Mutating a nanobody against an AbiEi family antitoxin

The target is a type IV toxin-antitoxin system AbiEi family antitoxin domain-containing protein from Eubacteriales.

Target sequence: MKRPNYLEQIKKRIDTTEPGTVFIPSDFFDIAEAVKVNIYLNRLTENGELNRIKRGVFAKPRYSNLLNTNVPPRSDDMAKAIARNYGWTVVPCGDTALNMLGLSTQVPTVWLYVSDGPYKTYEADGITLKFKHTDNKNEITAVSYQTALVIQALKALGKENITDKEIRKLSKILSQSEKQKMLAESQRITEWVYGYIKKICVEG

Starting nanobody, numbered sequentially rather than by an antibody scheme: QVQLQESGGGLVQPGGSLRLSCAASGSASFAPRQGWYRQPPGKQREWVATIYEDVKINYADSVKGRFAISRDNAKNTVYLQMNDLKPEDTAVYYCNARMQLGKSWGQGTQVTVSS

In silico complex, binder last:
Amino acid sequence: MKRPNYLEQIKKRIDTTEPGTVFIPSDFFDIAEAVKVNIYLNRLTENGELNRIKRGVFAKPRYSNLLNTNVPPRSDDMAKAIARNYGWTVVPCGDTALNMLGLSTQVPTVWLYVSDGPYKTYEADGITLKFKHTDNKNEITAVSYQTALVIQALKALGKENITDKEIRKLSKILSQSEKQKMLAESQRITEWVYGYIKKICVEG
Amino acid sequence: QVQLQESGGGLVQPGGSLRLSCAASGSASFAPRQGWYRQPPGKQREWVATIYEDVKINYADSVKGRFAISRDNAKNTVYLQMNDLKPEDTAVYYCNARMQLGKSWGQGTQVTVSS
């Protein structure tokens, strides 16, 4: 019987994804051993089929017709791939959370995340990602990503600065089932944040 | 609750056309990235086309020039116009939304190109 062609299997998996998809070697450990996966990803990079963003982080090229050039992956896609590589739970925070939920039009210069991993900063392809450690499991690992993101946005706005405008905007982007899930998951979080979550879930 | 609802699949002859629709609700209505994937019989799901919030569009090489993705923001609906269909386009077609709060998939619509 023929041996499996691991390079073809890795390439096929990459080929079925959208441009800009971010990969790490462990995304292919079900196909081949780590040493072989690294060799094959490097070979695909040399052939132009992947872009190396940084050591151990690869992206399927994404072409912009507007700019007539390849563009980097989205910051959030890069952050999630890095988190996946180390087994971290990560959630946007600060101005990043506000930007991602459409509560601010200001584009962050540094993409900021809270994480159950260590404090880390990554610079790649003109993008700066900063991961801040938190011990608060009730607000990051004990809740869904959606709930954690809303929690961080409310914290970024500040207890005294949240208006009906922000409440209505957050309520509009969540379905009833998403609201029910968020309300059920959030009972052990910071009390004033939970108070606003209740308002979001009631506001039509 | 279903946030994405596909429609427009069916049986078509080679060379024919179909237009798929994907109606979005809830957080999927505000997704900055929406697209189409397909799963051919006995194969894994594969990417077909993506439309971004800023109206940038990307297609898989296998469908470029034959398929066109578009979005009607007033209806919260993404379309996939499929022309010059071939038997290898036979698959269940899924719409997908990459939302601010995660991602969502529809239930799929069957497209069969019978020779």

All structures and binding effects here are model predictions, and experiments might show something different.

Trial 1. With the starting nanobody as the reference, we make N58W in CDR2, where Asn58 hydrogen bonds to the backbone of the target's Tyr63. The variant is a poorer predicted binder, and we leave it behind. It cannot be placed reliably on the target, so there are no new contacts to interpret. Perhaps the large indole is hard to accommodate where a small amide sat.

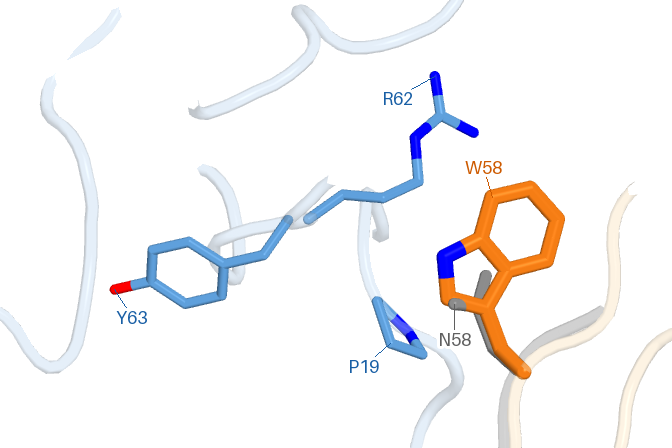
N58W beside the target's Pro19, Arg62 and Tyr63, with the old side chain in gray, the new one in orange and target residues in blue. The close-ups each come from a single predicted structure, whose polar contacts are dashed; the text goes by what most predictions agree on, which may be fewer bonds.

Trial 2. S27Y takes us to CDR1. Ser27 makes a backbone-to-backbone hydrogen bond with the target's Ile173 and also hydrogen bonds to its Glu178. The mutation is computed to be unfavorable. Again no dependable pose emerges, so we can only suspect that a rigid ring fits badly here.

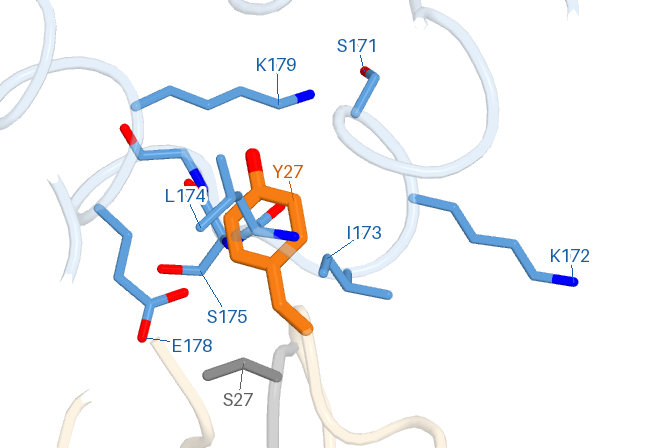
S27Y laid onto the earlier design's pose, near the target's Ile173, Ser175 and Glu178.

Trial 3. G102R puts a long, positive side chain into CDR3, where Gly102 has no lasting contact with the target. The modelled interaction gets weaker, and the reference stands. The variant's position on the target is uncertain, which leaves the cause open.

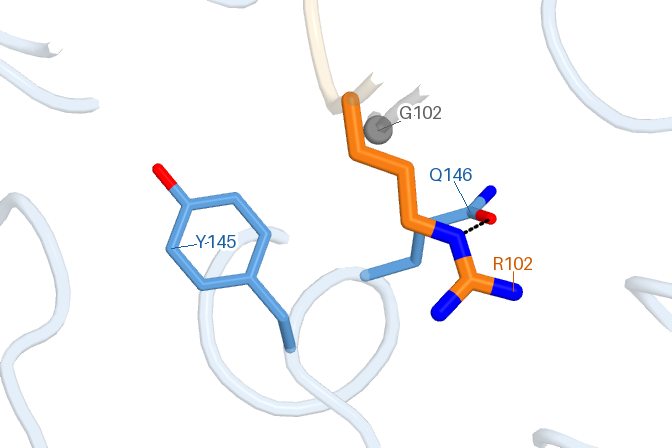
G102R with the target's Tyr145 and Gln146.

Trial 4. Now we combine S27K and L101I. Ser27 has its bonds to the target's Ile173 and Glu178, while the binder's Leu101, in CDR3, nestles among the target's Leu101, Gln146, Leu149, Ile173 and Leu174. The pair is predicted to be neutral and is not kept. Lys27 lies against Ile173 and forms a salt bridge with Glu178, but Ile101 reaches only the target's Leu101 and Gln146. A gain in charge pairing may offset a loss of packing, though we cannot separate the two.

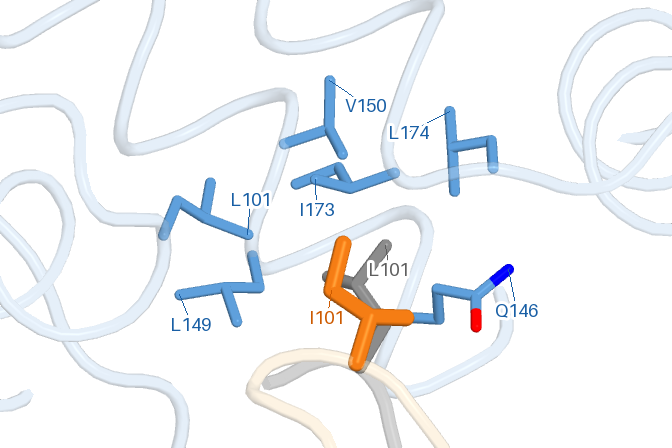
L101I among the target's Leu101, Gln146, Leu149, Ile173 and Leu174.

Trial 5. K56E and N58Y both fall in CDR2. Lys56 only grazes the target's Leu66, and Asn58 bonds to the backbone of its Tyr63. This variant is a much better predicted binder and becomes the reference. Glu56 rests on the target's Ser64 and hydrogen bonds to the backbone of Asn65 and Leu66. Tyr58 retains the Tyr63 bond, packs against the target's Pro19 and Arg62, and hydrogen bonds to that arginine. A carboxylate can accept bonds from backbone amides, as lysine cannot, and a ring offers a broad packing face. Both plausibly help, but the credit belongs to the pair.

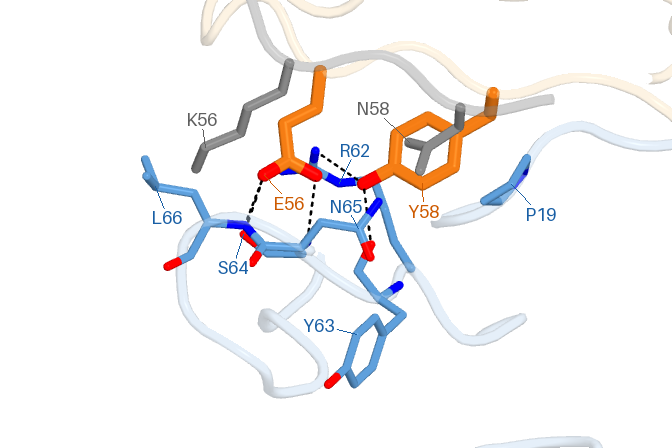
K56E and N58Y beside the target's Pro19 and the stretch from Arg62 to Leu66.

Trial 6. Back in CDR1, P32F replaces a proline that now leans on the target's Arg74. The mutation is predicted to be beneficial, and we carry it forward. Phe32 packs against the same arginine, and an aromatic face probably suits its flat, positive guanidinium group better. Nearby, the binder's Phe30 gains contact with the target's Lys172.

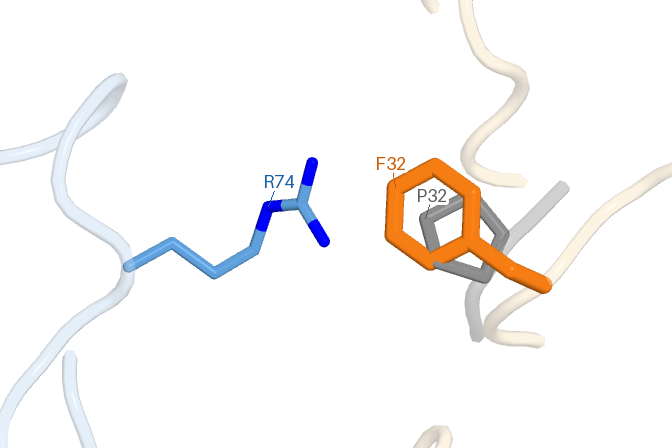
P32F at the target's Arg74, with the old binder laid onto the new pose.

Trial 7. Next come S27M and E53Y. In this reference Ser27 just brushes the target's Ile173, Ser175 and Glu178, while Glu53 in CDR2 forms a salt bridge with its Arg74. Together they are computed to be unfavorable, and we keep neither. Met27 hardly meets Ile173, and Tyr53 hardly meets Arg74. The binder's Tyr52 also loses a hydrogen bond to the backbone of the target's Pro19, and its Asp54 loses a salt bridge to the target's Arg62. The missing acid is a suspect, but two residues have changed.

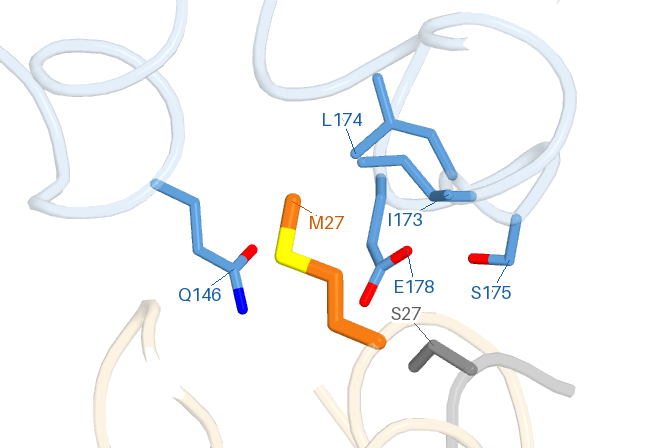
S27M near the target's Ile173, Ser175 and Glu178.

Trial 8. E53L changes that same glutamate, the partner of the target's Arg74, on its own. The modelled interaction gets weaker. Leu53 finds no stable partner, and the binder's Tyr52 and Asp54 lose the same bonds as before. Since tyrosine and leucine both lack the charge, we infer that the salt bridge matters and may steady the neighboring part of CDR2.

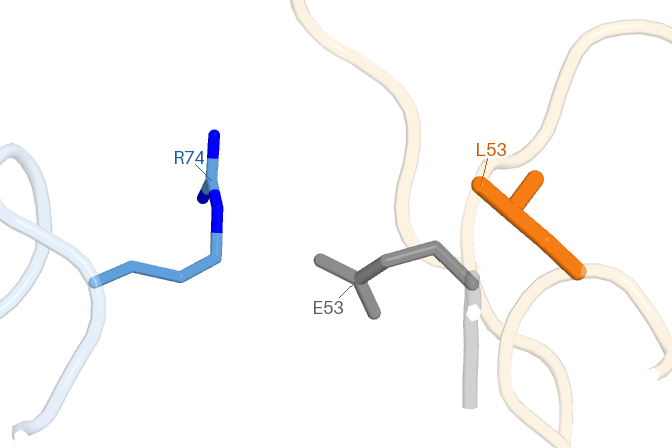
E53L with the target's Arg74.

Trial 9. R33T shortens a CDR1 residue that pairs with the target's Glu18 but also sits near the like charge of its Arg74. The predicted effect is neutral, so the reference keeps Arg33. Thr33 makes no persistent contact. An attraction and a repulsion disappear together, and they may roughly cancel.

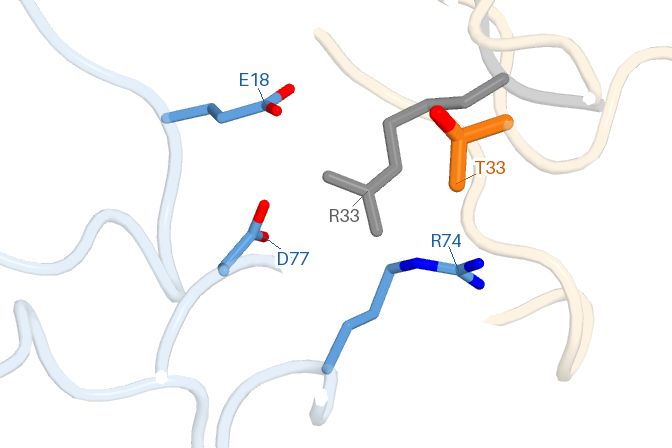
R33T with the target's Glu18, Arg74 and Asp77.

Trial 10. We pair Y58H with R98I. Tyr58 packs on the target's Pro19, Arg62 and Tyr63 and hydrogen bonds to the latter two. Arg98, in CDR3, forms salt bridges with the target's Glu18 and Asp77, close to its Arg74. The combination is predicted to be strongly deleterious. His58 holds on to Pro19 alone, Ile98 has no steady partner, and the binder's Glu53 and Asp54 lose their salt bridges. Either the smaller ring or the missing positive charge could be responsible, or both.

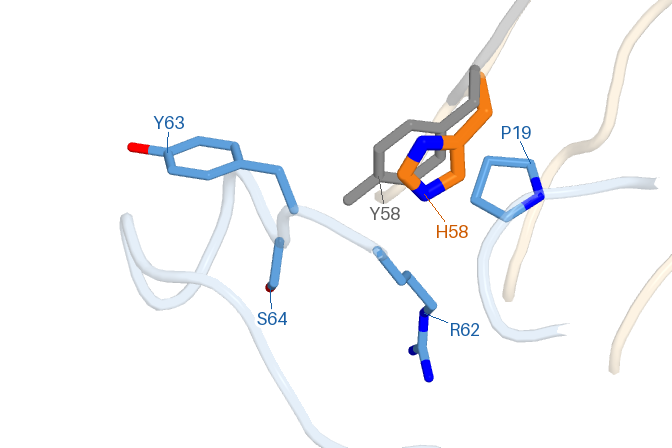
Y58H with the target's Pro19, Arg62, Tyr63 and Ser64.

Trial 11. Y52L and D54W alter two CDR2 residues that meet the target's Arg62. Tyr52 lies against it and against Pro19, bonding to the proline's backbone, and Asp54 supplies a salt bridge. The result is a much poorer predicted binder. Leu52 scarcely reaches Arg62, and Trp54 engages nothing consistently. This patch seems to need polar groups that these hydrophobic replacements do not supply, although we cannot apportion the loss.

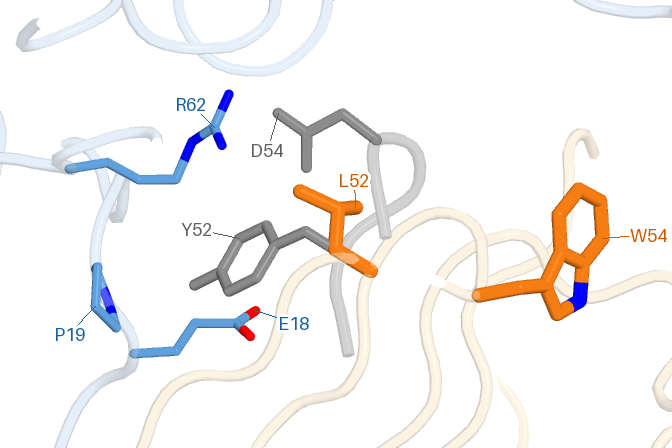
Y52L and D54W with the target's Glu18, Pro19 and Arg62.

Trial 12. Y58W brings tryptophan back to position 58, this time replacing the tyrosine that spans the target's Pro19, Arg62 and Tyr63. It is computed to be unfavorable. Trp58 keeps the backbone bond to Tyr63 and still packs on Pro19 and Arg62, but loses the hydrogen bond to Arg62 and the packing on Tyr63. The binder's Tyr52 loses contacts too. Tryptophan has now done worse than both asparagine and tyrosine, suggesting that its bulk disturbs this region.

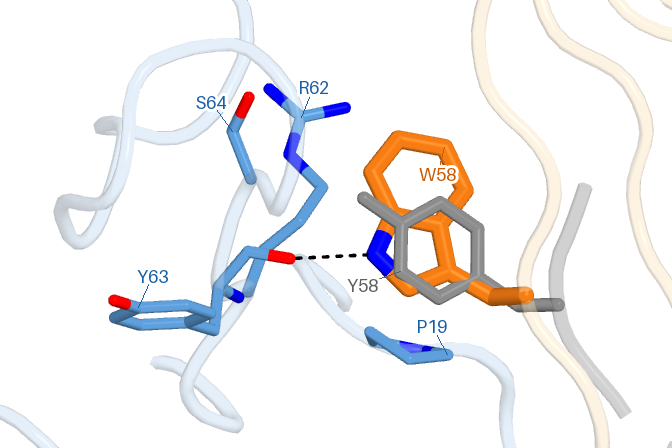
Y58W with the target's Pro19, Arg62, Tyr63 and Ser64.

Trial 13. We revisit G102R in a reference that now carries P32F, K56E and N58Y. Gly102 still has no regular partner on the target. This time the modelled interaction gets stronger, and the variant becomes the reference. Arg102 packs against the target's Glu178 and forms a salt bridge with it. Why does this differ from trial 3? Possibly the intervening mutations settle the nanobody so that the arginine can use this acid. A mutation's predicted value can depend on its background.

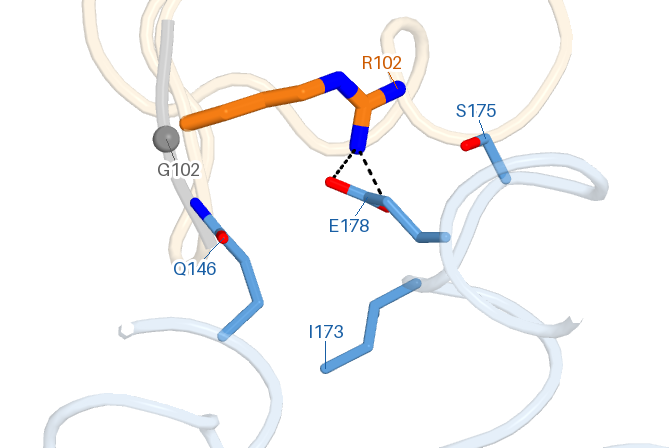
G102R with the target's Gln146, Ile173, Ser175 and Glu178.

Trial 14. E56D comes together with L101Y. Glu56 hydrogen bonds to the target's Ser64 and packs on Ser64 and Leu66. The binder's Leu101 fills its largely hydrophobic patch and bonds through its backbone to the target's Gln146. The pair is predicted to be deleterious and is dropped. Asp56 is well connected, bonding to the target's Ser64 and the backbone of Asn65 and Leu66, and adding a salt bridge to Arg62. Tyr101, however, touches only the target's Leu101 and Ile173. That points toward a poor fit for the ring, without isolating it.

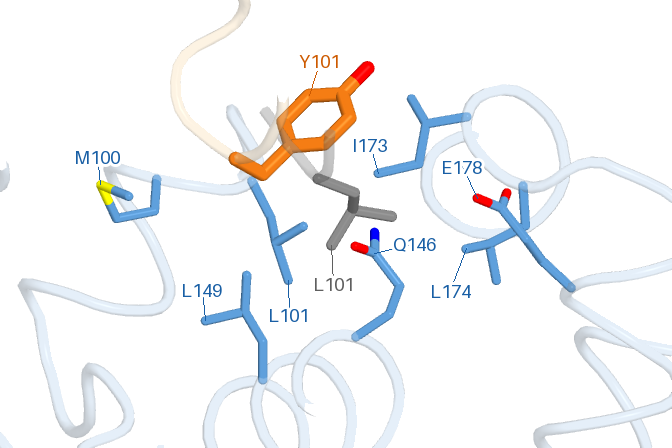
L101Y among the target's Leu101, Gln146, Leu149, Ile173 and Leu174.

Trial 15. Y58P replaces the tyrosine that lies on the target's Pro19, Arg62 and Tyr63 and bonds to the Tyr63 backbone. The modelled interaction gets far weaker. Pro58 touches only Pro19. Proline lacks both the reach of tyrosine and a backbone amide hydrogen, and it constrains the chain, any of which could contribute.

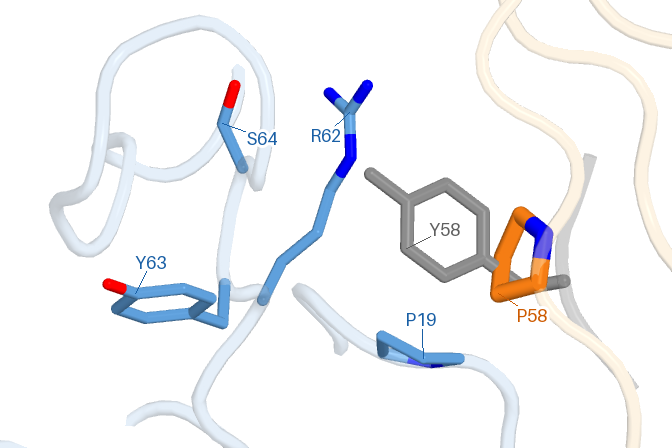
Y58P with the target's Pro19, Arg62, Tyr63 and Ser64.

Trial 16. F32D puts an acid in place of the ring that rests on the target's Arg74. It is computed to be highly unfavorable. Asp32 does form a salt bridge with Arg74, but the binder's Glu53 loses its own. We have apparently traded one acidic partner for another and given up the packing. Across proline, phenylalanine and aspartate, this position seems to reward nonpolar surface more than charge.

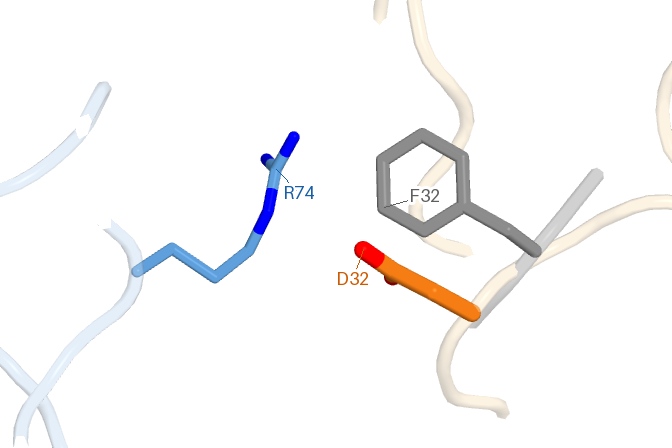
F32D with the target's Arg74.

Trial 17. E56L exchanges the glutamate that bonds to the target's Ser64, and packs on Ser64 and Leu66, for a hydrophobic residue. This gives a far poorer predicted binder. Leu56 still touches Ser64 but makes no hydrogen bond. Glutamate and aspartate both bond to this stretch, whereas lysine and leucine do not, so a hydrogen bond acceptor is probably what it needs.

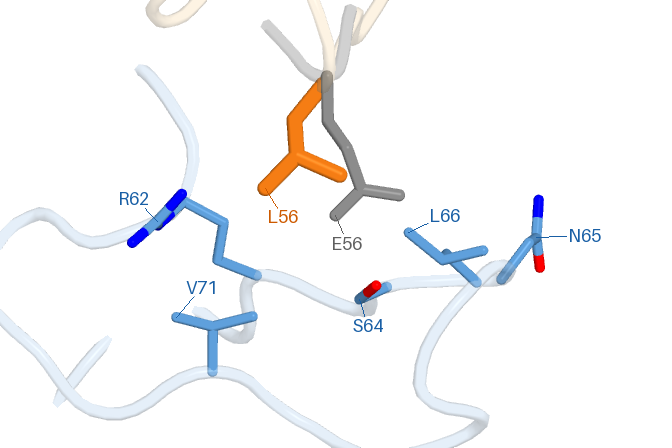
E56L with the target's Arg62, Ser64, Asn65 and Leu66.

Trial 18. D54N turns the acid paired with the target's Arg62 into an amide of nearly the same shape. The mutation is predicted to be deleterious, and the reference is unchanged. Asn54 has no sustained contact, and the binder's Tyr52 and Tyr58 each lose some packing. As with tryptophan here, the salt bridge is gone, and this closer comparison suggests that the charge itself matters.

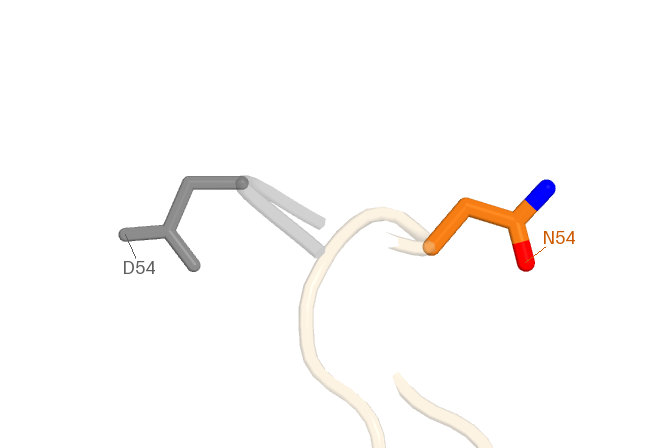
D54N, with the old binder laid onto the new pose and no target residue near enough to be drawn.

The best design overall is the one from trial 13, carrying P32F, K56E, N58Y and G102R. It is a much better predicted binder than the starting nanobody, and its interface is modelled with confidence.

Final sequence: QVQLQESGGGLVQPGGSLRLSCAASGSASFAFRQGWYRQPPGKQREWVATIYEDVEIYYADSVKGRFAISRDNAKNTVYLQMNDLKPEDTAVYYCNARMQLRKSWGQGTQVTVSS

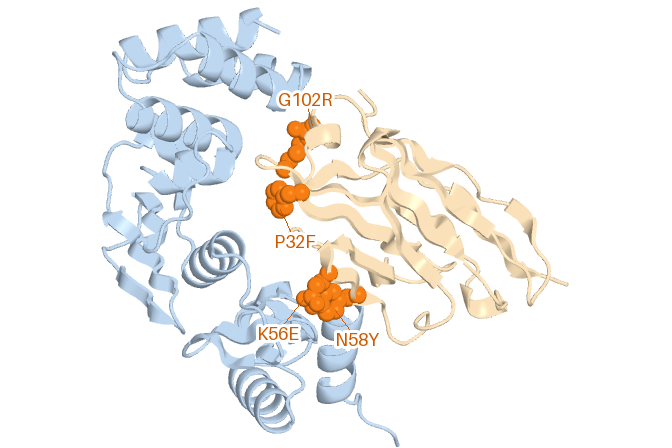
The whole final complex, with the target in pale blue, the binder in pale orange and side chains that differ from the start as orange spheres.

So what does this target want? The predictions favor a CDR2 that combines tyrosines with acids. On the binder, Tyr52 and Tyr58 cover the target's Pro19 and Arg62, while Glu53 pairs with Arg74, Asp54 pairs with Arg62, and Glu56 bonds to Ser64. In CDR1, they favor an aromatic ring at position 32, against the target's Arg74.

In CDR3, they favor Arg102 facing the target's Glu178, at least once the other three mutations are present. The binder's Leu101 in the hydrophobic patch and its Arg98 beside the target's Asp77 look worth keeping, though neither was changed alone. The binder's Glu46, Trp47 and Thr50 meet the target from Thr16 to Pro19 and remain untested. Position 33 tolerates threonine.

The predictions argue against neutralizing the CDR2 acids, putting tryptophan or proline at binder position 58, or placing tyrosine at 27. They also disfavor aspartate at 32, where a new salt bridge comes at the expense of packing and an existing bridge.